Designing a minibinder against a Flavobacteriales HMA domain-containing protein

Let us begin with a phenylalanine. It is the only aromatic residue in the site, and it sits midway along a helix, among exposed hydrophobic side chains bordered by lysines and an arginine. That helix belongs to our target, an HMA domain-containing protein from Flavobacteriales.

Here is the target sequence, which may be one domain of the protein: MKRSIKIQNLKCGGCANTIIIQLSKLDGISEVTVNNETDEVSLNYNSEIEFESAKKKLSVLGYPMIGETNSLPKKAKSFVSCAVGRMSK

And here is the starting design, a three-helix minibinder: SMRELRRLERAFLRVLHRAMRRLEAIDERSPDELRVLRNILVDIRSDINRLAYELHQIGDEGNPRYRRFMSILEDARAFATEMIREIDAQ

Structure prediction before any mutation:
């Protein structure tokens, strides 16, 4: 099964790499791609349970879906994640 | 020197990783969530101010790595300042 999700807080290419790495570790999730121009994450998933796990992981990383609460702690997490990614180049 | 620049870069990475651990520990259902977040942001800004001062003492403006690191520090300071302001406006 394949789905694309529009997310919040996607600011830089370092964020994209973090999302790809972390979602690809989840069971039943594969072919993860991120489009920085559209703020979309695309992935293959085996079941709705595994898709919900991917959405929850995105929220925990600080990249909640459009329409989900984008709390100040989530914004801070995504910024720190982006800064870490910028320091790695 | 390049050795000193790399030392400061590693120090900033430690600041960021510690900040992430503290952010991940925030209970967003707690009435204290914004106070805890504010404390983390104040600590980050304090560390950034110290690192920026040390980086300026190197003074290697011709080095693109120096300029890039300074830009990253400035962006992080601005973000922390703006978020503290947003919290205080609650």

All the structures and outcomes we discuss are computed, and none is measured.

At the start, binder helix 1 lies along target Val80, Val84 and Met87. Helix 2 meets target Leu72 and Pro73, while helix 3 runs from target Arg86 past our phenylalanine, Phe79, to Leu72. We compare each mutant with the working design, meaning the best so far, and carry its substitutions forward only if it improves on that design.

1. Met83Leu, in binder helix 3, is predicted to strengthen binding. The methionine touches target Leu72, Lys75 and Ala76, whereas the leucine rests on Ala76 alone, so wider contact cannot be the explanation. Perhaps leucine, being less flexible, costs less to hold in place. It enters the working design.

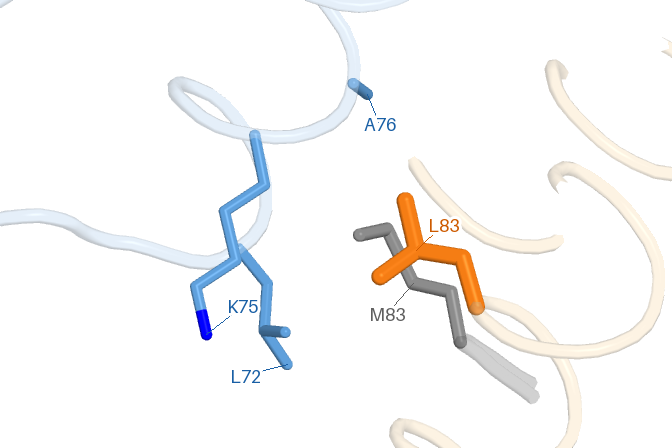
Met83Leu beside target Leu72, Lys75 and Ala76, with the old side chain in gray, the new one in orange and target residues in blue. Dashes in these pictures mark polar contacts in a single prediction; the description keeps to bonds found in a majority of the models.

2. With Leu34Ile, in helix 2, predicted binding stays about the same. The leucine leans on target Leu72, which the isoleucine only grazes. Elsewhere, binder Glu28 loses its salt bridge to target Lys74 and binder Ala80 gains contact with target Phe79, so losses and gains may cancel. We keep Leu34.

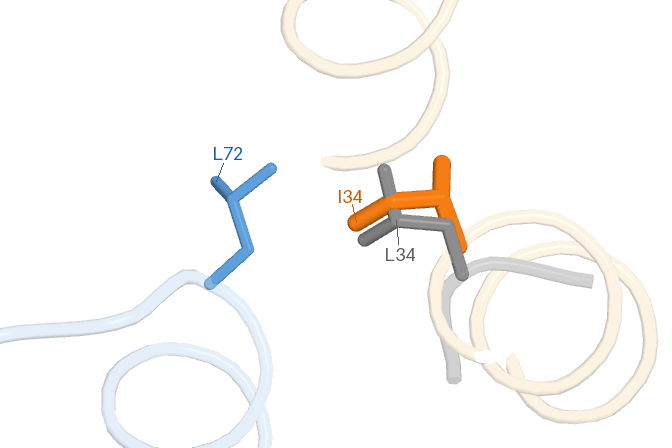
Leu34Ile next to target Leu72.

3. Leu16Glu + Arg68Pro is predicted to weaken binding greatly and is set aside. Leu16, in binder helix 1, covers target Val80, Ala83 and Val84, while glutamate loses Ala83 and brings a charge to this nonpolar patch. In helix 3, proline gives up the arginine's hydrogen bond to the target Arg86 backbone and its contact with Lys89, and may strain the helix. Either substitution could be responsible.

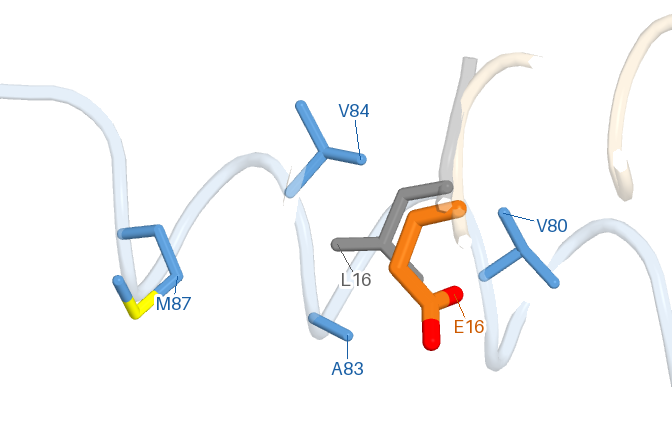
Leu16Glu with target Val80, Ala83, Val84 and Met87.

4. Leu16Ala, on its own, is predicted to weaken binding sharply. Alanine hardly reaches target Val80 and Val84 and loses Ala83 altogether. Since alanine is both nonpolar and comfortable in a helix, the likely problem is the space it leaves unfilled. Leu16 stays.

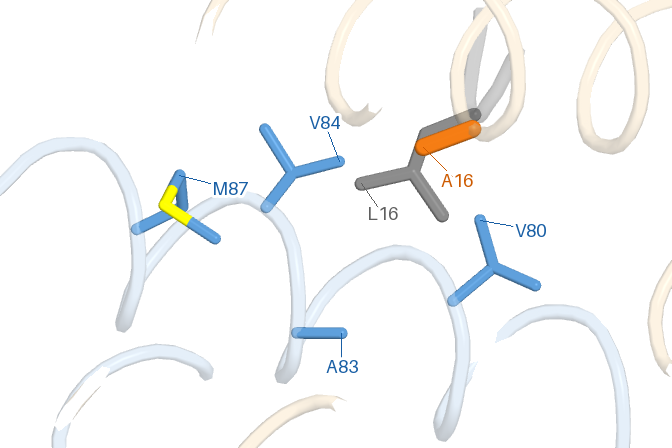
Leu16Ala facing target Val80, Ala83, Val84 and Met87.

5. Together, Met20Leu + Ser71Asp are predicted to weaken binding, so neither is kept. Met20, in binder helix 1, stretches across target Lys77, Val80 and Ser81, and leucine retains only Val80. Position 71, in helix 3, just brushes target Arg86 with either side chain. The shorter reach at 20 is the likelier cause, though the pair does not isolate it.

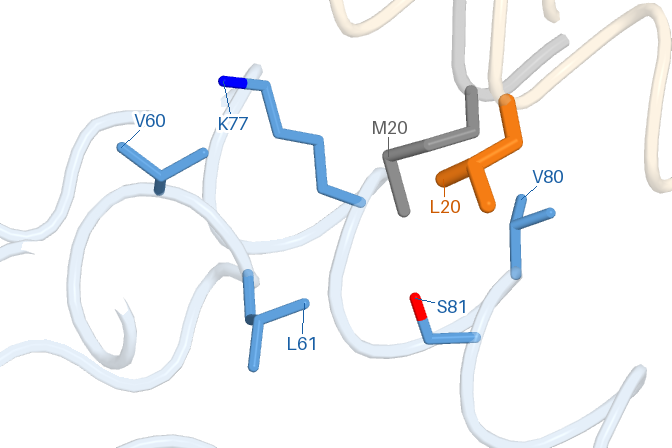
Met20Leu among target Val60, Leu61, Lys77, Val80 and Ser81.

6. For Leu16Tyr, the prediction is much weaker binding. Tyrosine keeps the leucine's contacts with target Val80, Ala83 and Val84 and even adds Phe79, although binder His17 loses touch with target Val84. A large, polar-tipped ring may simply fit this space poorly, however much it touches. The working design retains leucine.

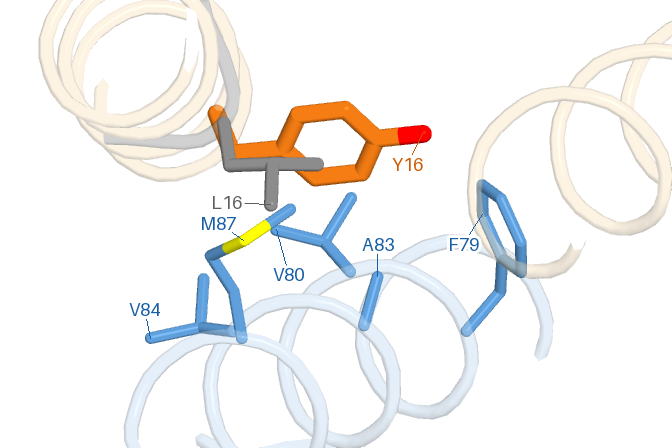
Leu16Tyr with target Phe79, Val80, Ala83 and Val84.

7. Phe79Tyr, in the binder's helix 3, is predicted to weaken binding and is dropped. The original ring lies against target Lys75 and the target's own Phe79, and tyrosine keeps only the latter. The added hydroxyl may nudge the ring aside, but contacts elsewhere are both gained and lost, leaving the cause unclear.

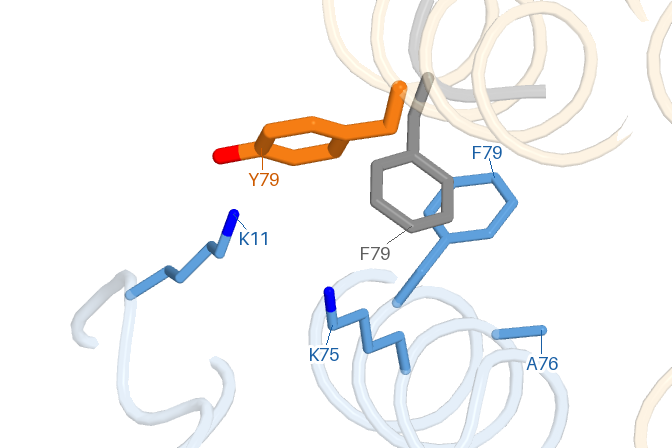
Binder Phe79Tyr near target Lys11, Lys75, Ala76 and Phe79.

8. Glu24Ile + Ile87Val is predicted to strengthen binding, and both join the working design. Position 24, in helix 1, touches target Val60 before and after, now with a nonpolar side chain. Position 87, in helix 3, remains at the fringe of target Leu72. Meanwhile, binder Ala80 and Leu83 come against target Phe79, and binder Glu86 forms a salt bridge with target Lys75. These adjustments may contribute, but we cannot credit either substitution alone.

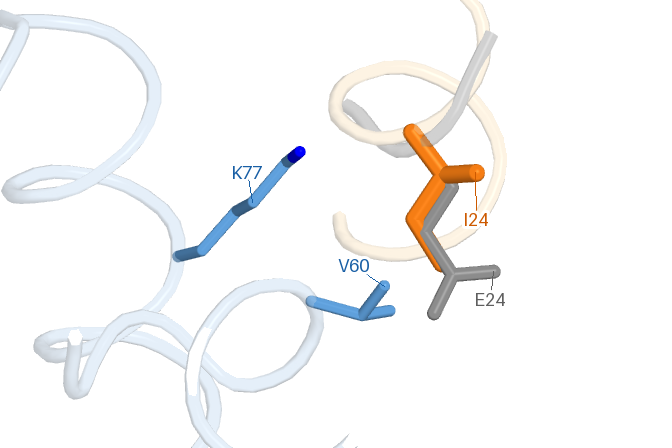
Glu24Ile beside target Val60 and Lys77.

9. Leu16Ile + Leu37Lys is predicted to weaken binding severely. Isoleucine holds target Val80 but loses Ala83 and Val84, while the lysine, in helix 2, holds target Leu72 but loses Pro73. The whole binder also shifts on the target. Branching near the backbone at 16 and a charge at 37 could each disturb a hydrophobic fit. Both leucines remain.

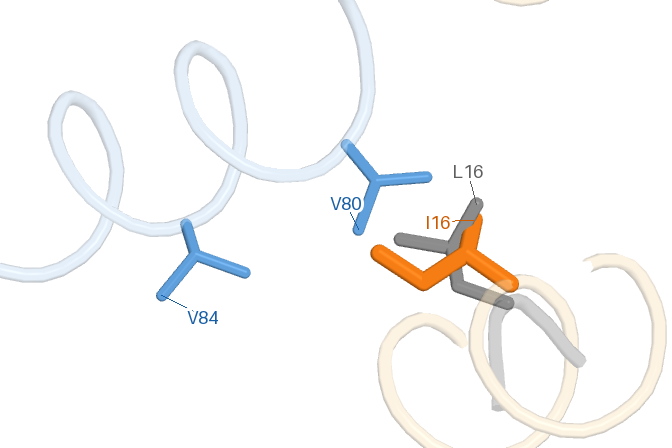
Leu16Ile with target Val80 and Val84, the old binder overlaid on the new pose.

10. Ile72Gln + Asp75Trp, both in helix 3, leaves predicted binding essentially unchanged. Glutamine preserves the isoleucine's contacts with target Arg86 and Met87 and adds a hydrogen bond to Arg86. Tryptophan trades the aspartate's salt bridge with that arginine for broad contact over target Phe79, Cys82, Ala83 and Arg86. The exchange appears roughly even, and we do not adopt it.

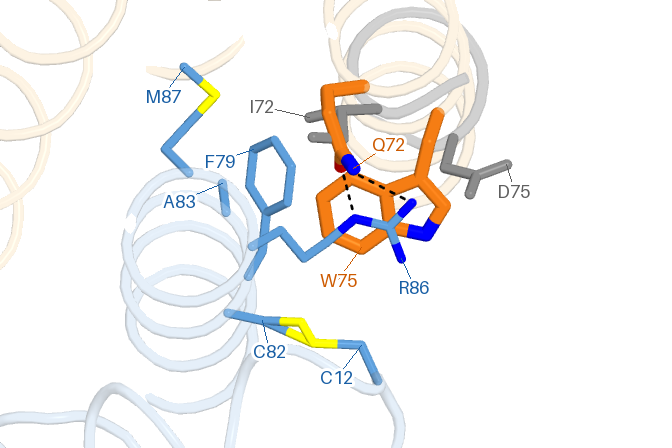
Ile72Gln + Asp75Trp with target Phe79, Cys82, Ala83, Arg86 and Met87.

11. A large weakening of binding is predicted for Glu9Trp + Val87Phe. Tryptophan, in helix 1, touches target Met87 as the glutamate does and adds a hydrogen bond to its backbone. Phenylalanine settles on target Leu72, which valine only skims. However, binder Ile26 and Glu33 lose target Pro73, and binder Gln90 loses Leu72, suggesting that added bulk unsettles that end of the interface. Neither goes forward.

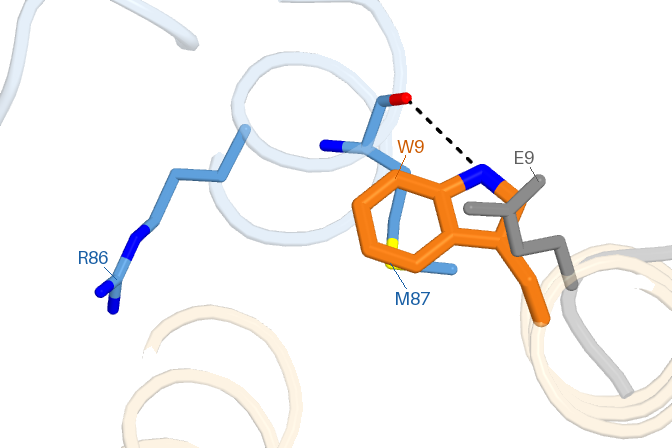
Glu9Trp next to target Arg86 and Met87.

12. Ile72Glu + Phe79Tyr makes little difference to predicted binding, so the working design stands. Glutamate still lies against target Arg86 and Met87 and forms a salt bridge with the arginine, but binder Asp75 loses its own. Tyrosine keeps the contact with target Phe79. Glutamate might offset the tyrosine's cost in mutant 7, although the surrounding sequence now differs.

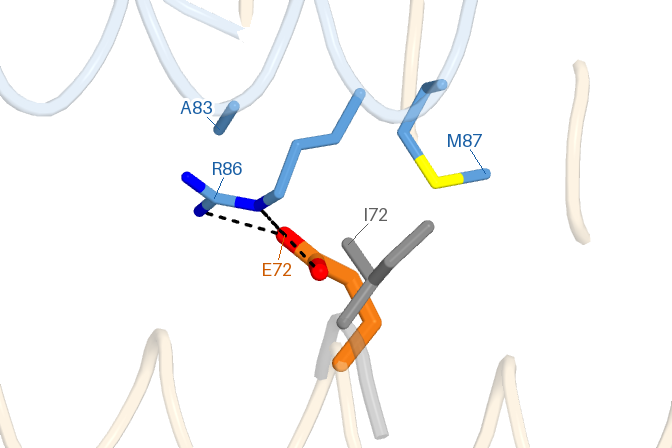
Ile72Glu beside target Ala83, Arg86 and Met87.

13. Predicted binding holds level with Ile24Asp. The isoleucine's contact with target Val60 gives way to a salt bridge with target Lys77. This position apparently can use either partner, which cautions us against attributing the gain in mutant 8 to hydrophobicity alone. Ile24 stays.

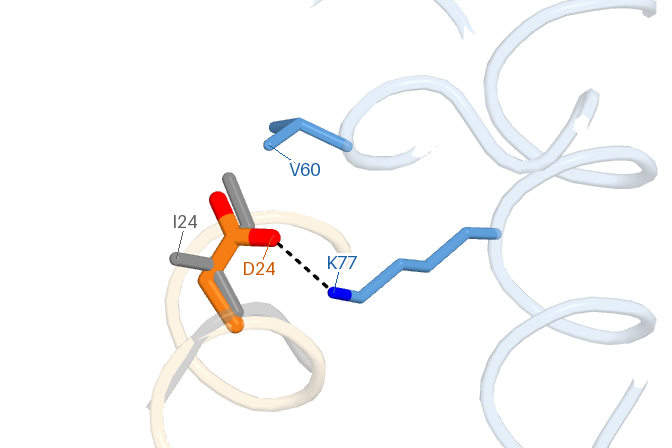
Ile24Asp with target Val60 and Lys77.

14. Met20Val is predicted to weaken binding substantially. Valine touches target Val80 but loses Lys77 and Ser81, and binder Ala80 and Leu83 come away from target Phe79. As with leucine in mutant 5, a shorter, branched side chain seems unable to span the surface that methionine covers. We keep Met20.

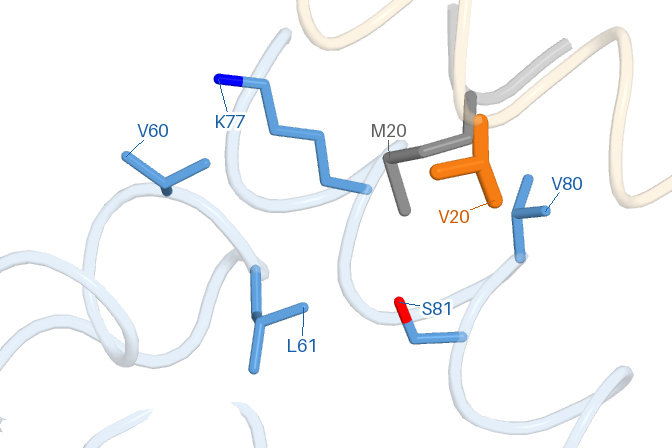
Met20Val among target Val60, Leu61, Lys77, Val80 and Ser81.

15. Arg65Tyr, in helix 3, has no appreciable effect on predicted binding. The arginine has no lasting contact with the target, and tyrosine only brushes target Met87. The position probably lies too far out to matter much, and the substitution is left behind.

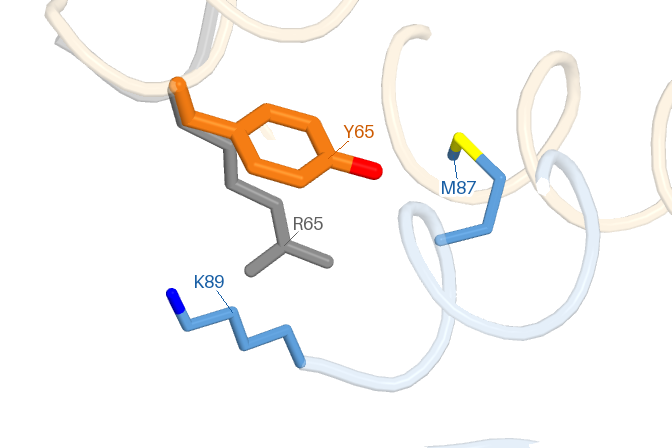
Arg65Tyr near target Met87 and Lys89.

16. Phe79Glu is predicted to strengthen binding and becomes part of the working design. Like the ring it replaces, glutamate rests against target Phe79, presumably through its methylene groups. A negative charge may suit this lysine-rich surface, but no new salt bridge appears, so the contacts do not explain the gain.

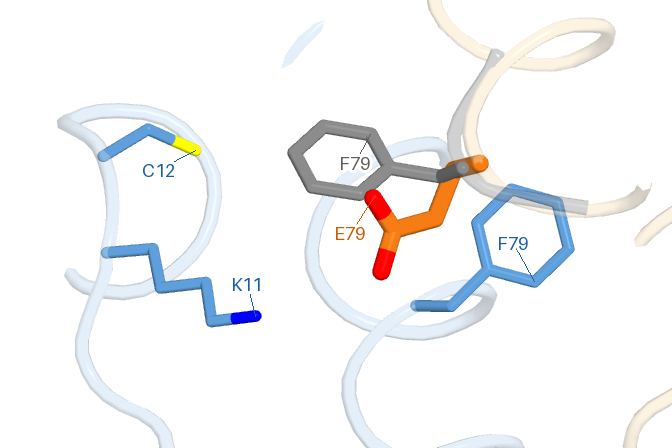
Binder Phe79Glu with target Lys11, Cys12 and Phe79.

17. With Leu37Tyr + Gln90Val, binding is predicted to weaken greatly. Leucine spans target Leu72 and Pro73, whereas tyrosine meets only Pro73. At the binder's C-terminus, valine gives up most of the glutamine's contact with target Leu72. Binder Glu28 also loses its hydrogen bond to target Ser71. Poorer coverage of Leu72, from either substitution, is a plausible cause, and we keep neither.

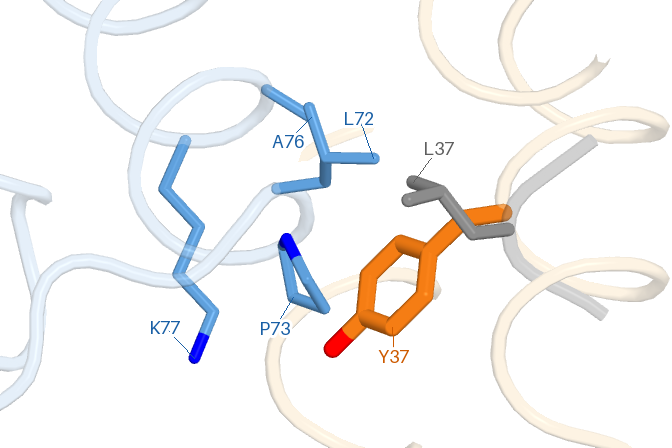
Leu37Tyr beside target Leu72, Pro73, Ala76 and Lys77.

18. Leu23Trp + Ala76Trp is predicted to weaken binding by a wide margin. In helix 1, Trp23 keeps target Lys77, exchanges target Ala76 for Val80 and hydrogen-bonds to the Val60 backbone. In helix 3, Trp76 extends beyond the alanine's partner, target Phe79, to Ala83, Arg86 and Met87. Yet binder Leu16 and Met20 both lose target Val80, as though the added bulk displaces the central packing. The pair is discarded.

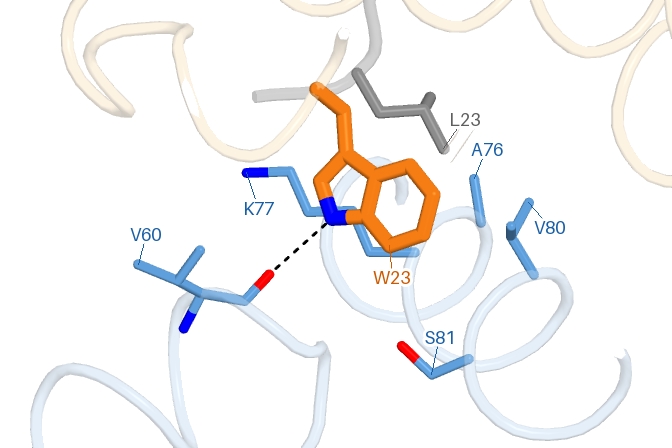
Leu23Trp with target Val60, Ala76, Lys77, Val80 and Ser81.

19. Ser71Glu leaves predicted binding about where it is. Serine and glutamate alike only graze target Arg86, and no salt bridge forms between them. A nearby opposite charge is apparently not enough, and Ser71 stays.

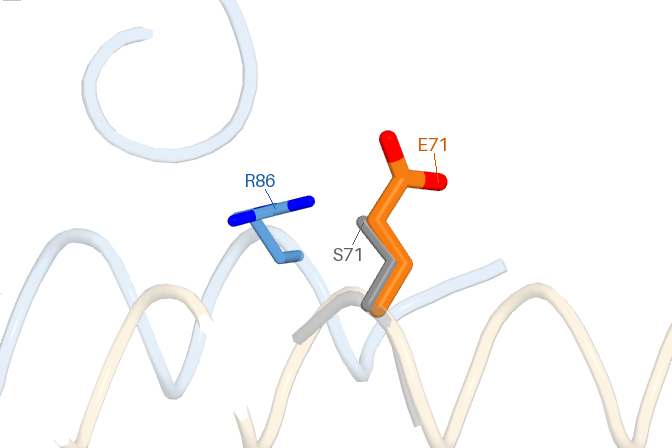
Ser71Glu next to target Arg86.

The best design overall is therefore mutant 16, carrying Glu24Ile + Phe79Glu + Met83Leu + Ile87Val. It is predicted to bind far more strongly than the starting design, and its interface is modelled with confidence.

Here is its sequence: SMRELRRLERAFLRVLHRAMRRLIAIDERSPDELRVLRNILVDIRSDINRLAYELHQIGDEGNPRYRRFMSILEDARAEATELIREVDAQ

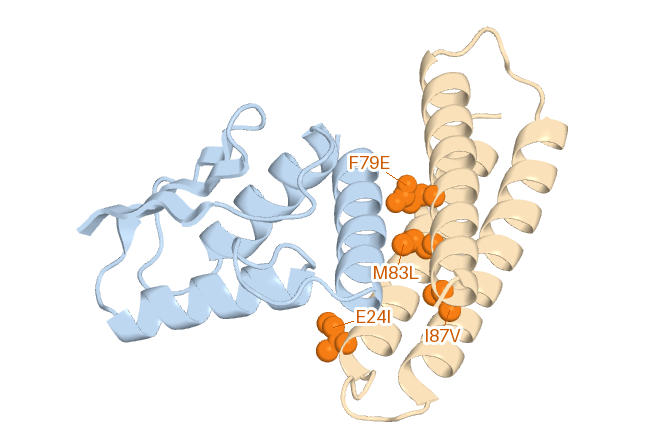
The final complex, with the target in pale blue, the binder in pale orange and the side chains that differ from the start as orange spheres.

So what does this target want from a binder? The predictions favor closely fitted hydrophobic side chains along its helix. Binder Leu16 covers target Val80, Ala83 and Val84, and the long, unbranched Met20 spans target Lys77, Val80 and Ser81. Leucine also appears suited to position 23, against target Ala76 and Lys77, and to position 37, against target Leu72 and Pro73, though that evidence comes from paired substitutions.

Around the target's phenylalanine, the predictions favor leucine at binder position 83, and glutamate over phenylalanine or tyrosine at 79. Binder Glu28, Asp75 and Glu86 complete the rim, pairing with target Lys74, Arg86 and Lys75 respectively. Binder positions 24, 34, 65 and 71 tolerate some variation, as do 72 and 75 when changed together.

The predictions argue against shrinking, enlarging or charging position 16, and against shortening position 20. Less directly, they disfavor proline within helix 3, lysine at 37, and large aromatic rings whose new contacts come at the expense of the packing already there.